Engineer: The target is a SnoaL-like domain-containing protein from Flavobacteriales: MKQTVIQSKRKKVHLIALLLLISFSIQAQVNSQEEINTKQTVDKFFGYVGAKNPEKIASMVSENVDWYIFESKYMPWTGHRSKREEISELFKTLFSYFIDGSEKLEAQSILIQGKEVAVFGFVERTVKKNGNHFKMPLAIHITVENNLISKFSLYEETLIIEKALK

The starting nanobody, numbered sequentially like the target, is: EVQLVESGGGLVQPGGSLTLSCAASGFNIILFAMAWYRQAPGKKRELVAGISTDGSTNYMDSVKGRFTISRDNAKNSVYLQMNSLRAEDTAVYYCARRFYLSPDGRGFVTSWGQGTLVTVSS

This is the structural model for those sequences.
């Protein structure tokens, strides 16, 4: 009778440990898949940016978005936006200022956690109006919800662009 | 520290085959597009093959049907299977991590390997 009770407790402990291991494994798989989905969404977005397709860029953004590019009165594509429709117009304006194919993005650090991506690096562009070239640091913070960008924050060294636009 | 280490280069006869390997460390390749580039003496480095995070691939026209890029996310490695090799394929081959895979291959490589030499010669 004592030996049968001890065996039953050992079987329960093994079962509890197995269920805990299965639970931890399932949670780790879900977290890994979440980050894969996050990065794939961000990759598609930047792919459409590189293809210069404003409508497809906007299609990667949620209908209501927390969109921010550090603001300058000389740069009409900057500031806050809150609707998907505004994003396509924003990129049409951005693309109209710079020579097509002149942009280079150098991502020095890319951090991916859960639904978020942070990119730190540099961007180069050539101004269409005057041919001025610049290189500046940037930081981008993106949140992905439901395979769409729900938050986008871009911080650039605005003085560099403003000088290049003159 | 991001590192990409290529291996599998060497001397091979025309019509032969080689498999190049790229072992990645310091990041998970599952989160990045990966690519193979090559550079022949006196020529610009050119995109040979790319593979995105969703597994979709692209190839330069001259290698389509002969070369296959693949990834093994569990081994954190990328491969280039090269069949029906030609003298024109002689180059140093480089593994690259990309932020994303663009059609033109420019401006978005975040890390390069050191390269592995492939020589196609009779």
């Amino acid at each position: 009778m004592k030996q049968t009770v001890i065996q039953s407790k050992r079987k329960k402990v093994h079962l509890i440990a197995l269920l805990l291991l299965i639970s931890f494994s399932i949670q780790a798989q879900v977290n890994s898949q979440e980050e894969i989905n996050t990065k794939q969404t961000v990759d598609k977005f930047f792919g459409y940016v590189g293809a210069k397709n404003p409508e497809k860029i906007a299609s990667m953004v949620s209908e209501n978005v927390d969109w921010y590019i550090f603001e300058s009165k000389y740069m009409p594509w900057t500031g806050h936006r809150s609707k998907r429709e505004e994003i396509s117009e924003l990129f049409k304006t951005l693309f109209s200022y710079f020579i097509d194919g002149s942009e280079k993005l150098e991502a020095q650090s890319i951090l991916i956690q859960g639904k978020e991506v942070a990119v730190f690096g540099f961007v180069e562009r050539t101004v269409k109006k005057n041919g001025n070239h610049f290189k500046m640091p940037l930081a981008i913070h993106i949140t992905v919800e439901n395979n769409l960008i729900s938050k986008f924050s871009l911080y650039e060294e605005t003085l560099i662009i403003e000088k290049a636009l003159k | 520290e991001v590192q990409l280490v290529e291996s599998g280069g060497g001397l091979v006869q025309p019509g032969g085959s080689l498999t190049l390997s790229c072992a990645a460390s310091g990041f998970n390749i599952i989160l990045f597009a990966m690519a193979w580039y090559r550079q022949a003496p006196g020529k610009k480095r050119e995109l040979v093959a790319g593979i995105s995070t969703d597994g979709s691939t692209n190839y330069m026209d001259s290698v389509k049907g002969r070369f296959t890029i693949s990834r093994d996310n569990a081994k954190n490695s990328v491969y280039l299977q090269m069949n029906s090799l030609r003298a024109e394929d002689t180059a140093v081959y480089y593994c690259a991590r990309r932020f994303y895979l663009s059609p033109d291959g420019r401006g978005f490589v975040t890390s390069w390997g050191q390269g592995t030499l492939v020589t196609v010669s009779s």

Analyst: All structures and effects here are computed predictions, not measurements, and real binding may differ.

Engineer: What do the binder substitutions Y100L and R106E do?

Analyst: They are expected to reduce affinity. Binder Y100 lies against target D43, F46 and G47, while R106 has no stable partner. The variant cannot be placed reliably. Leucine may cover that helical surface less well than a flat ring, but the charge reversal could also matter.

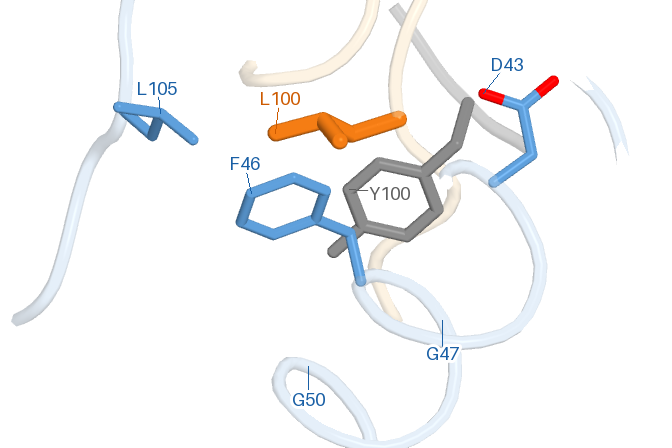
Y100L beside target D43, F46 and G47, with the old side chain gray, the new one orange and target residues blue. Here and below, any dashes link polar atoms that lie close in one sampled model; only those that persist from model to model count as bonds in the text.

Engineer: What about S52A with D54S?

Analyst: Predicted affinity increases, and this becomes the working design. Binder position 52 makes no lasting contact either way, 54 still grazes target Q40, and binder F99 loses its packing against target K39. These contacts do not explain the gain.

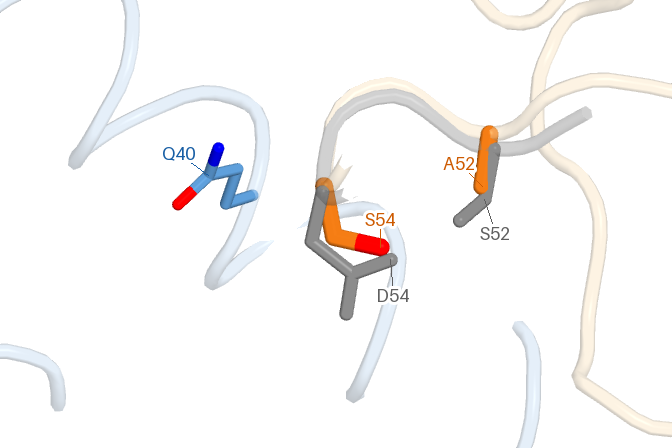
D54S and S52A with target Q40.

Engineer: And I30F, F32P and T53H together?

Analyst: That variant is predicted to bind far worse, and its position is uncertain. In the working design, I30 rests on target I36, F32 covers target K39, I110 and I112, and T53 hydrogen-bonds to target Q40 and D43. Proline removes a ring and constrains the backbone, while the larger replacements may crowd their neighbours.

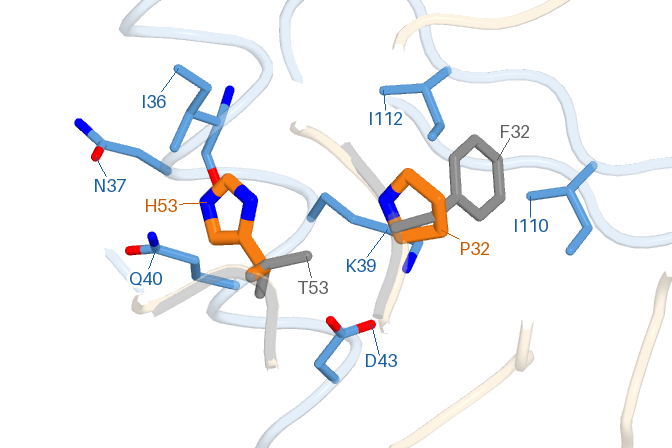
T53H and F32P laid onto the earlier design's pose, near target K39, Q40, D43, I110 and I112.

Engineer: How does a round with L31Y and R106T fare?

Analyst: Predicted affinity decreases sharply, with no dependable pose. Binder L31 fits among target E35, I36 and I112, and R106 now hydrogen-bonds to the backbone of target G50. Tyrosine may be too bulky for the first site, and threonine too short to reach the second.

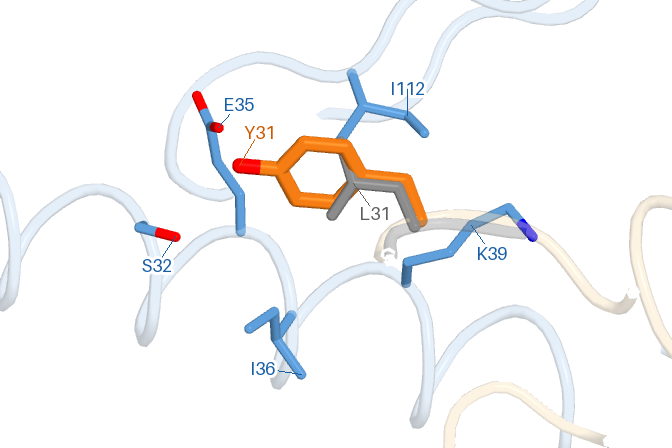
L31Y overlaid on the earlier design's pose, with target E35, I36, K39 and I112.

Engineer: What happens with S54T, Y100H and T110S?

Analyst: The design is predicted to bind worse. H100 keeps target D43 and F46 but misses G47, and binder T53 loses its hydrogen bond to target D43. T54 still grazes target Q40, while S110 settles against target A107. The smaller ring is a plausible cause, though not an isolated one.

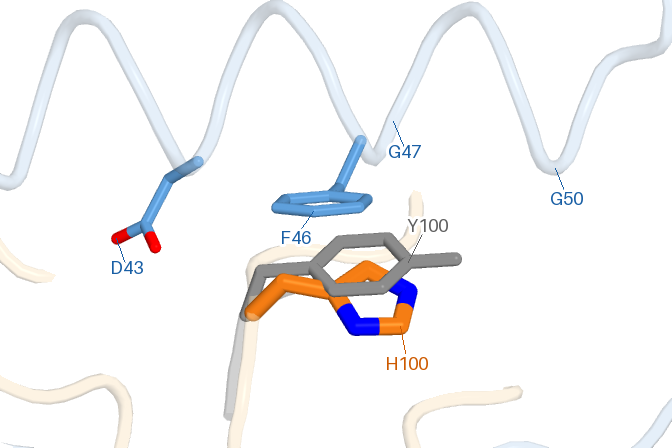
Y100H with target D43, F46 and G47.

Engineer: And Y100M with R106Y?

Analyst: This pair is expected to reduce affinity. Of the old ring's target partners, M100 retains only F46. Y106 touches target G50 without arginine's hydrogen bond. Binder T53 also loses its bond to target D43, and F99 its contact with target L105, suggesting the disturbance spreads.

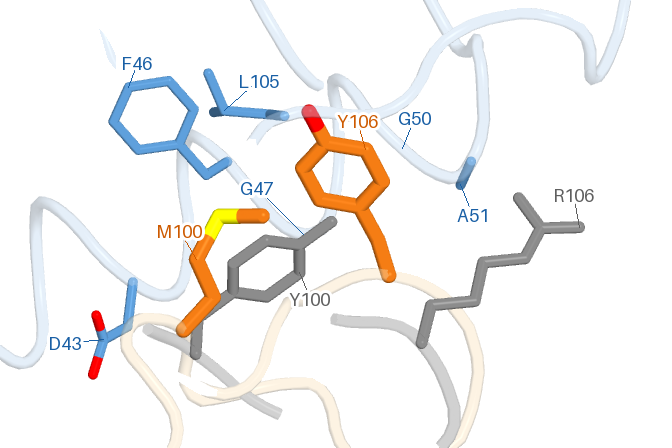
Y100M and R106Y near target D43, F46, G47 and G50.

Engineer: What comes of I30F plus Y100W?

Analyst: A large decrease in predicted affinity. Both substitutions enlarge side chains already touching the target, one at target I36 and the other at D43, F46 and G47. Crowding is possible, but the new arrangement is too uncertain to tell.

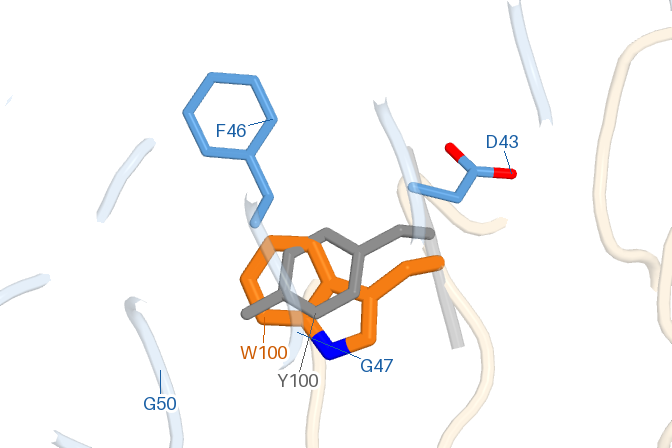
Y100W beside target D43, F46 and G47.

Engineer: How about T53Q and F99S?

Analyst: They are expected to reduce affinity greatly, and no reliable complex emerges. Binder F99 sits among target F46, L105, I110 and V119, a hydrophobic patch that small, polar serine is ill suited to fill. Glutamine may also upset T53's hydrogen bonds.

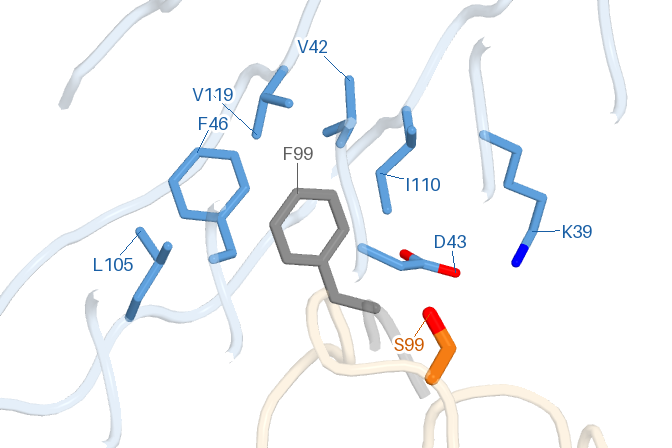
F99S with target F46, L105, I110 and V119.

Engineer: What does a round of S54D and T57I give?

Analyst: It is predicted to bind better, so both enter the working design. The restored aspartate packs against target Q40, which serine only brushed, while binder position 57 stays out of steady contact. The fuller contact may help, but so might an indirect effect of isoleucine.

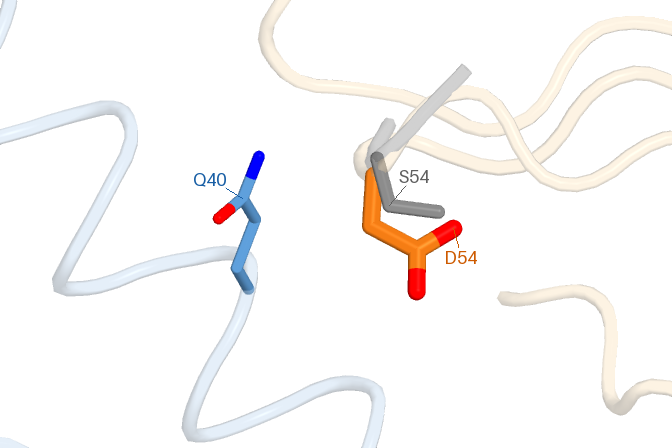
S54D beside target Q40.

Engineer: And A52S, D54G and T110S?

Analyst: Predicted affinity decreases steeply. Lacking a side chain, G54 only skims target Q40. S110 rests on target A107, and binder position 52 still has no partner. Such small contact changes hardly explain so large a drop, though altered loop shape or flexibility might.

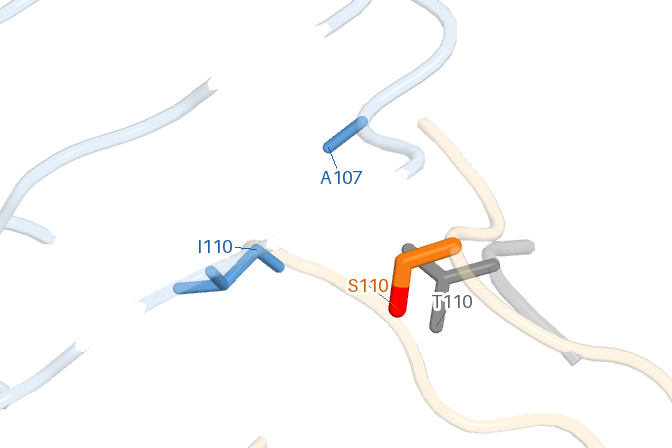
T110S with target A107 and I110.

Engineer: What about T53N with F108M?

Analyst: That combination is predicted to bind worse. N53 keeps the hydrogen bonds to target Q40 and D43 and adds packing on Q40. M108 keeps target K104 and L105 and adds E106. The contacts leave the loss unexplained, and show that touching more need not help.

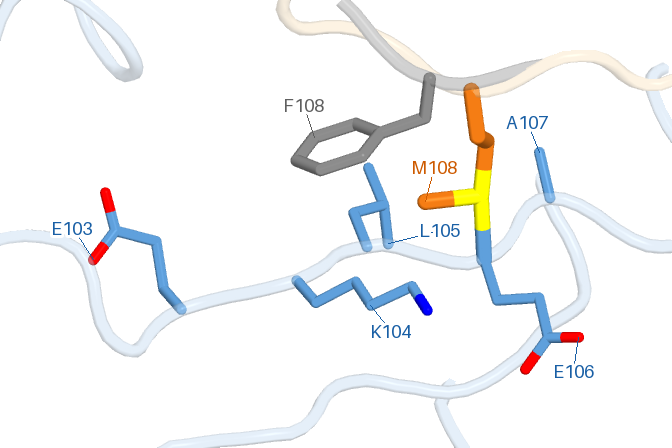
F108M near target K104, L105 and E106.

Engineer: How do D54G, R106N and V109I do?

Analyst: They are expected to reduce affinity. The shorter N106 gives up arginine's contacts with target G50 and A51, G54 only brushes target Q40, and binder position 109 remains unengaged. Binder T53 also trades its backbone hydrogen bond with target Q40 for packing. Lost polar contacts may outweigh that new packing.

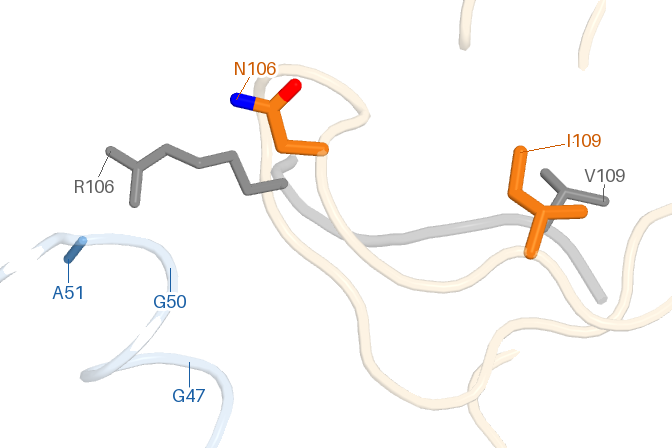
R106N and V109I with target G47, G50 and A51.

Engineer: And F99L with F108R?

Analyst: Predicted affinity decreases greatly, and the binder has no trustworthy placement. Leucine is hydrophobic but may underfill the patch that F99 occupies. Arginine puts a positive charge where F108 met target K104, which could repel it. Either might be responsible.

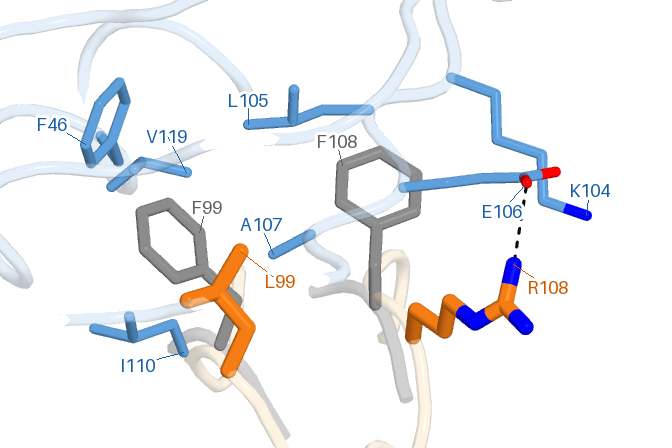
F99L and F108R near target F46, K104, L105 and I110.

Engineer: What follows from I29V, R98L and F108E?

Analyst: This set is expected to enhance affinity and joins the working design. Binder positions 29 and 98 have no stable target contact before or after. E108 gives up packing on target K104 and only grazes L105. Glutamate may suit the nearby lysine's charge, or the other substitutions may settle the loops, but the contacts cannot decide.

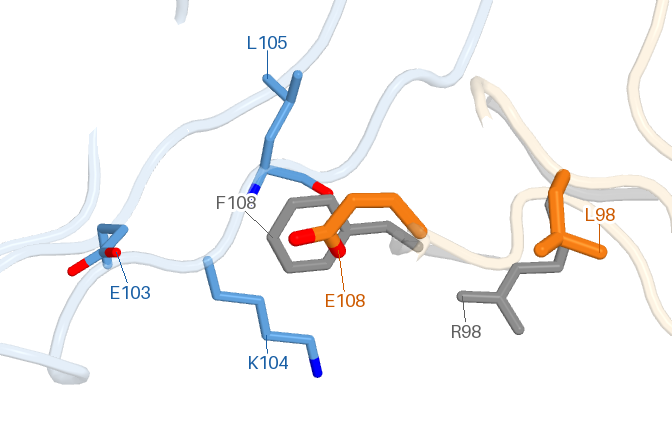
F108E and R98L with target E103, K104 and L105.

Engineer: How about R97L and S102L?

Analyst: The variant is predicted to bind much worse. L102 gains contact with target G47, but binder position 97 loses its light touch on target I110, and F99 loses both packing and a backbone hydrogen bond with target K39. The CDR3 loop may shift at the expense of its anchor.

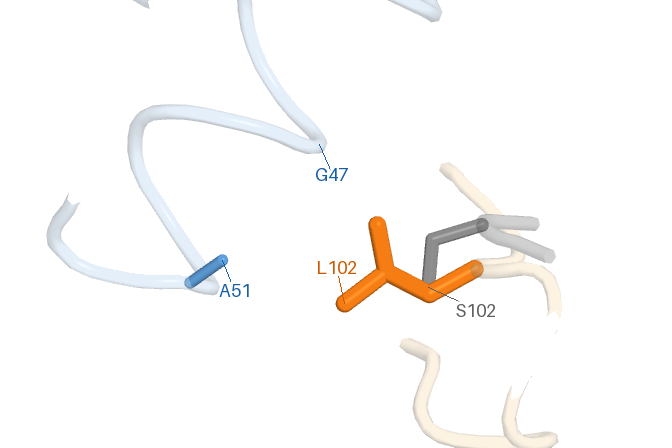
S102L beside target G47 and A51.

Engineer: And a round with L31D, F99S and Y100F?

Analyst: Predicted affinity decreases heavily, leaving no credible pose. Aspartate puts a negative charge where binder L31 met target E35 and nonpolar I36 and I112, and serine removes F99's ring. The effect of losing Y100's hydroxyl cannot be separated from those changes.

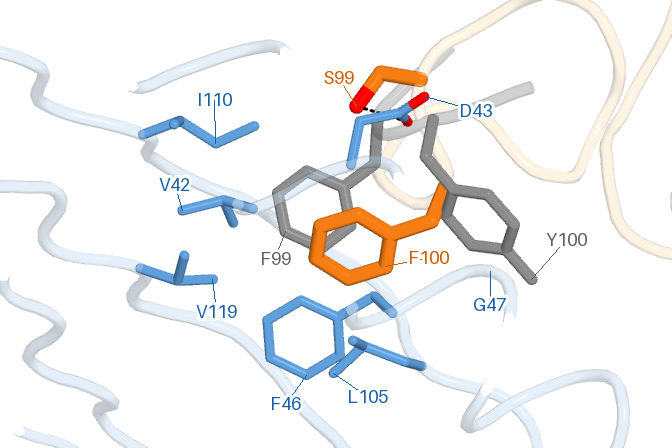
F99S and Y100F with target D43, F46, G47 and I110.

Engineer: What do T53S and Y100W do?

Analyst: Together they are expected to reduce affinity. S53 preserves the hydrogen bonds to target Q40 and D43, W100 still covers target D43, F46 and G47, and F99 gains target V42. Nothing in those contacts accounts for the decline.

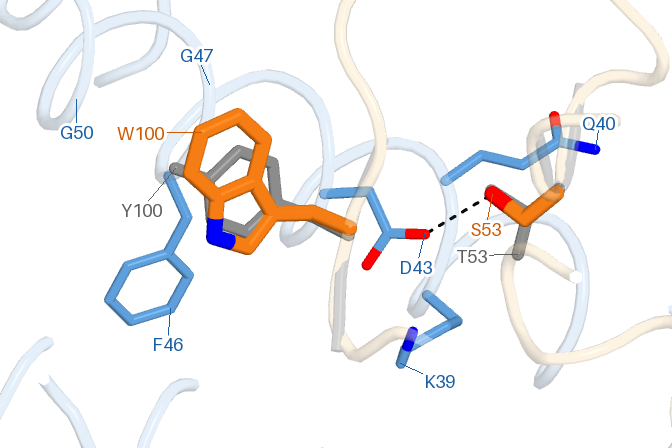
Y100W and T53S near target Q40, D43, F46 and G47.

Engineer: And L31I, T53S and F99S?

Analyst: That design is predicted to bind far worse and cannot be positioned with confidence. Isoleucine's branching may fit target I36 and I112 less well, and serine again strips the ring from binder position 99. Every variant replacing F99 fares very poorly, though each carries other substitutions.

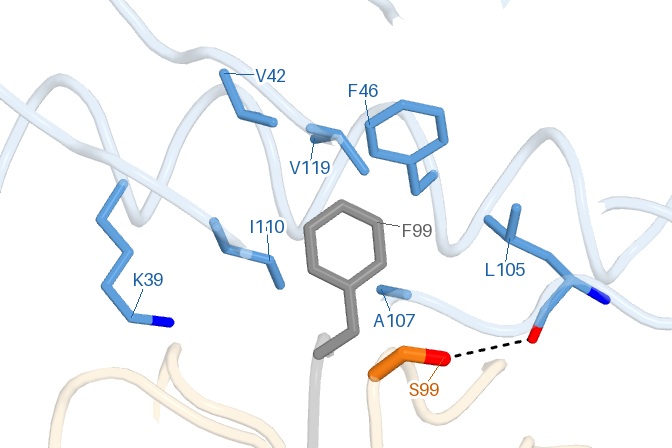
F99S among target F46, L105, A107, I110 and V119.

Engineer: Which design is best overall?

Analyst: The working design carrying I29V, S52A, T57I, R98L and F108E. It has a confidently modelled interface and is predicted to bind far better than the start: EVQLVESGGGLVQPGGSLTLSCAASGFNVILFAMAWYRQAPGKKRELVAGIATDGSINYMDSVKGRFTISRDNAKNSVYLQMNSLRAEDTAVYYCARLFYLSPDGRGEVTSWGQGTLVTVSS

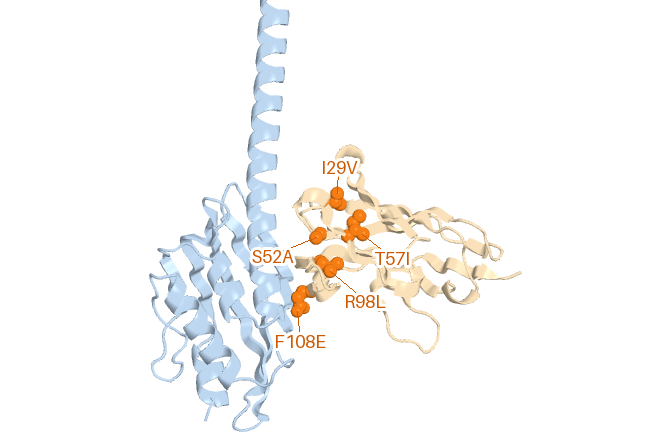
The final complex, with the target pale blue, the binder pale orange and side chains that differ from the start as orange spheres.

Engineer: What does this target want from a binder?

Analyst: The predictions favor phenylalanine at binder position 99, in the hydrophobic patch of target F46, L105, A107, I110 and V119, and tyrosine at 100, across target D43, F46 and G47. Nonpolar binder residues I30, L31 and F32 cover the area around target I36 and I112, while L31 and F99 make backbone hydrogen bonds with target K39. For polar contacts, they favor binder T53 bonding to target Q40 and D43, and D54 against Q40, with a long arginine at 106 reaching target A51.

They argue against shrinking F99, replacing Y100, adding bulk or charge at binder position 31, or putting glycine at 54, although all this is inferred from combined substitutions. The predicted gains come from keeping the central contacts and changing residues at or beyond the edge of the interface.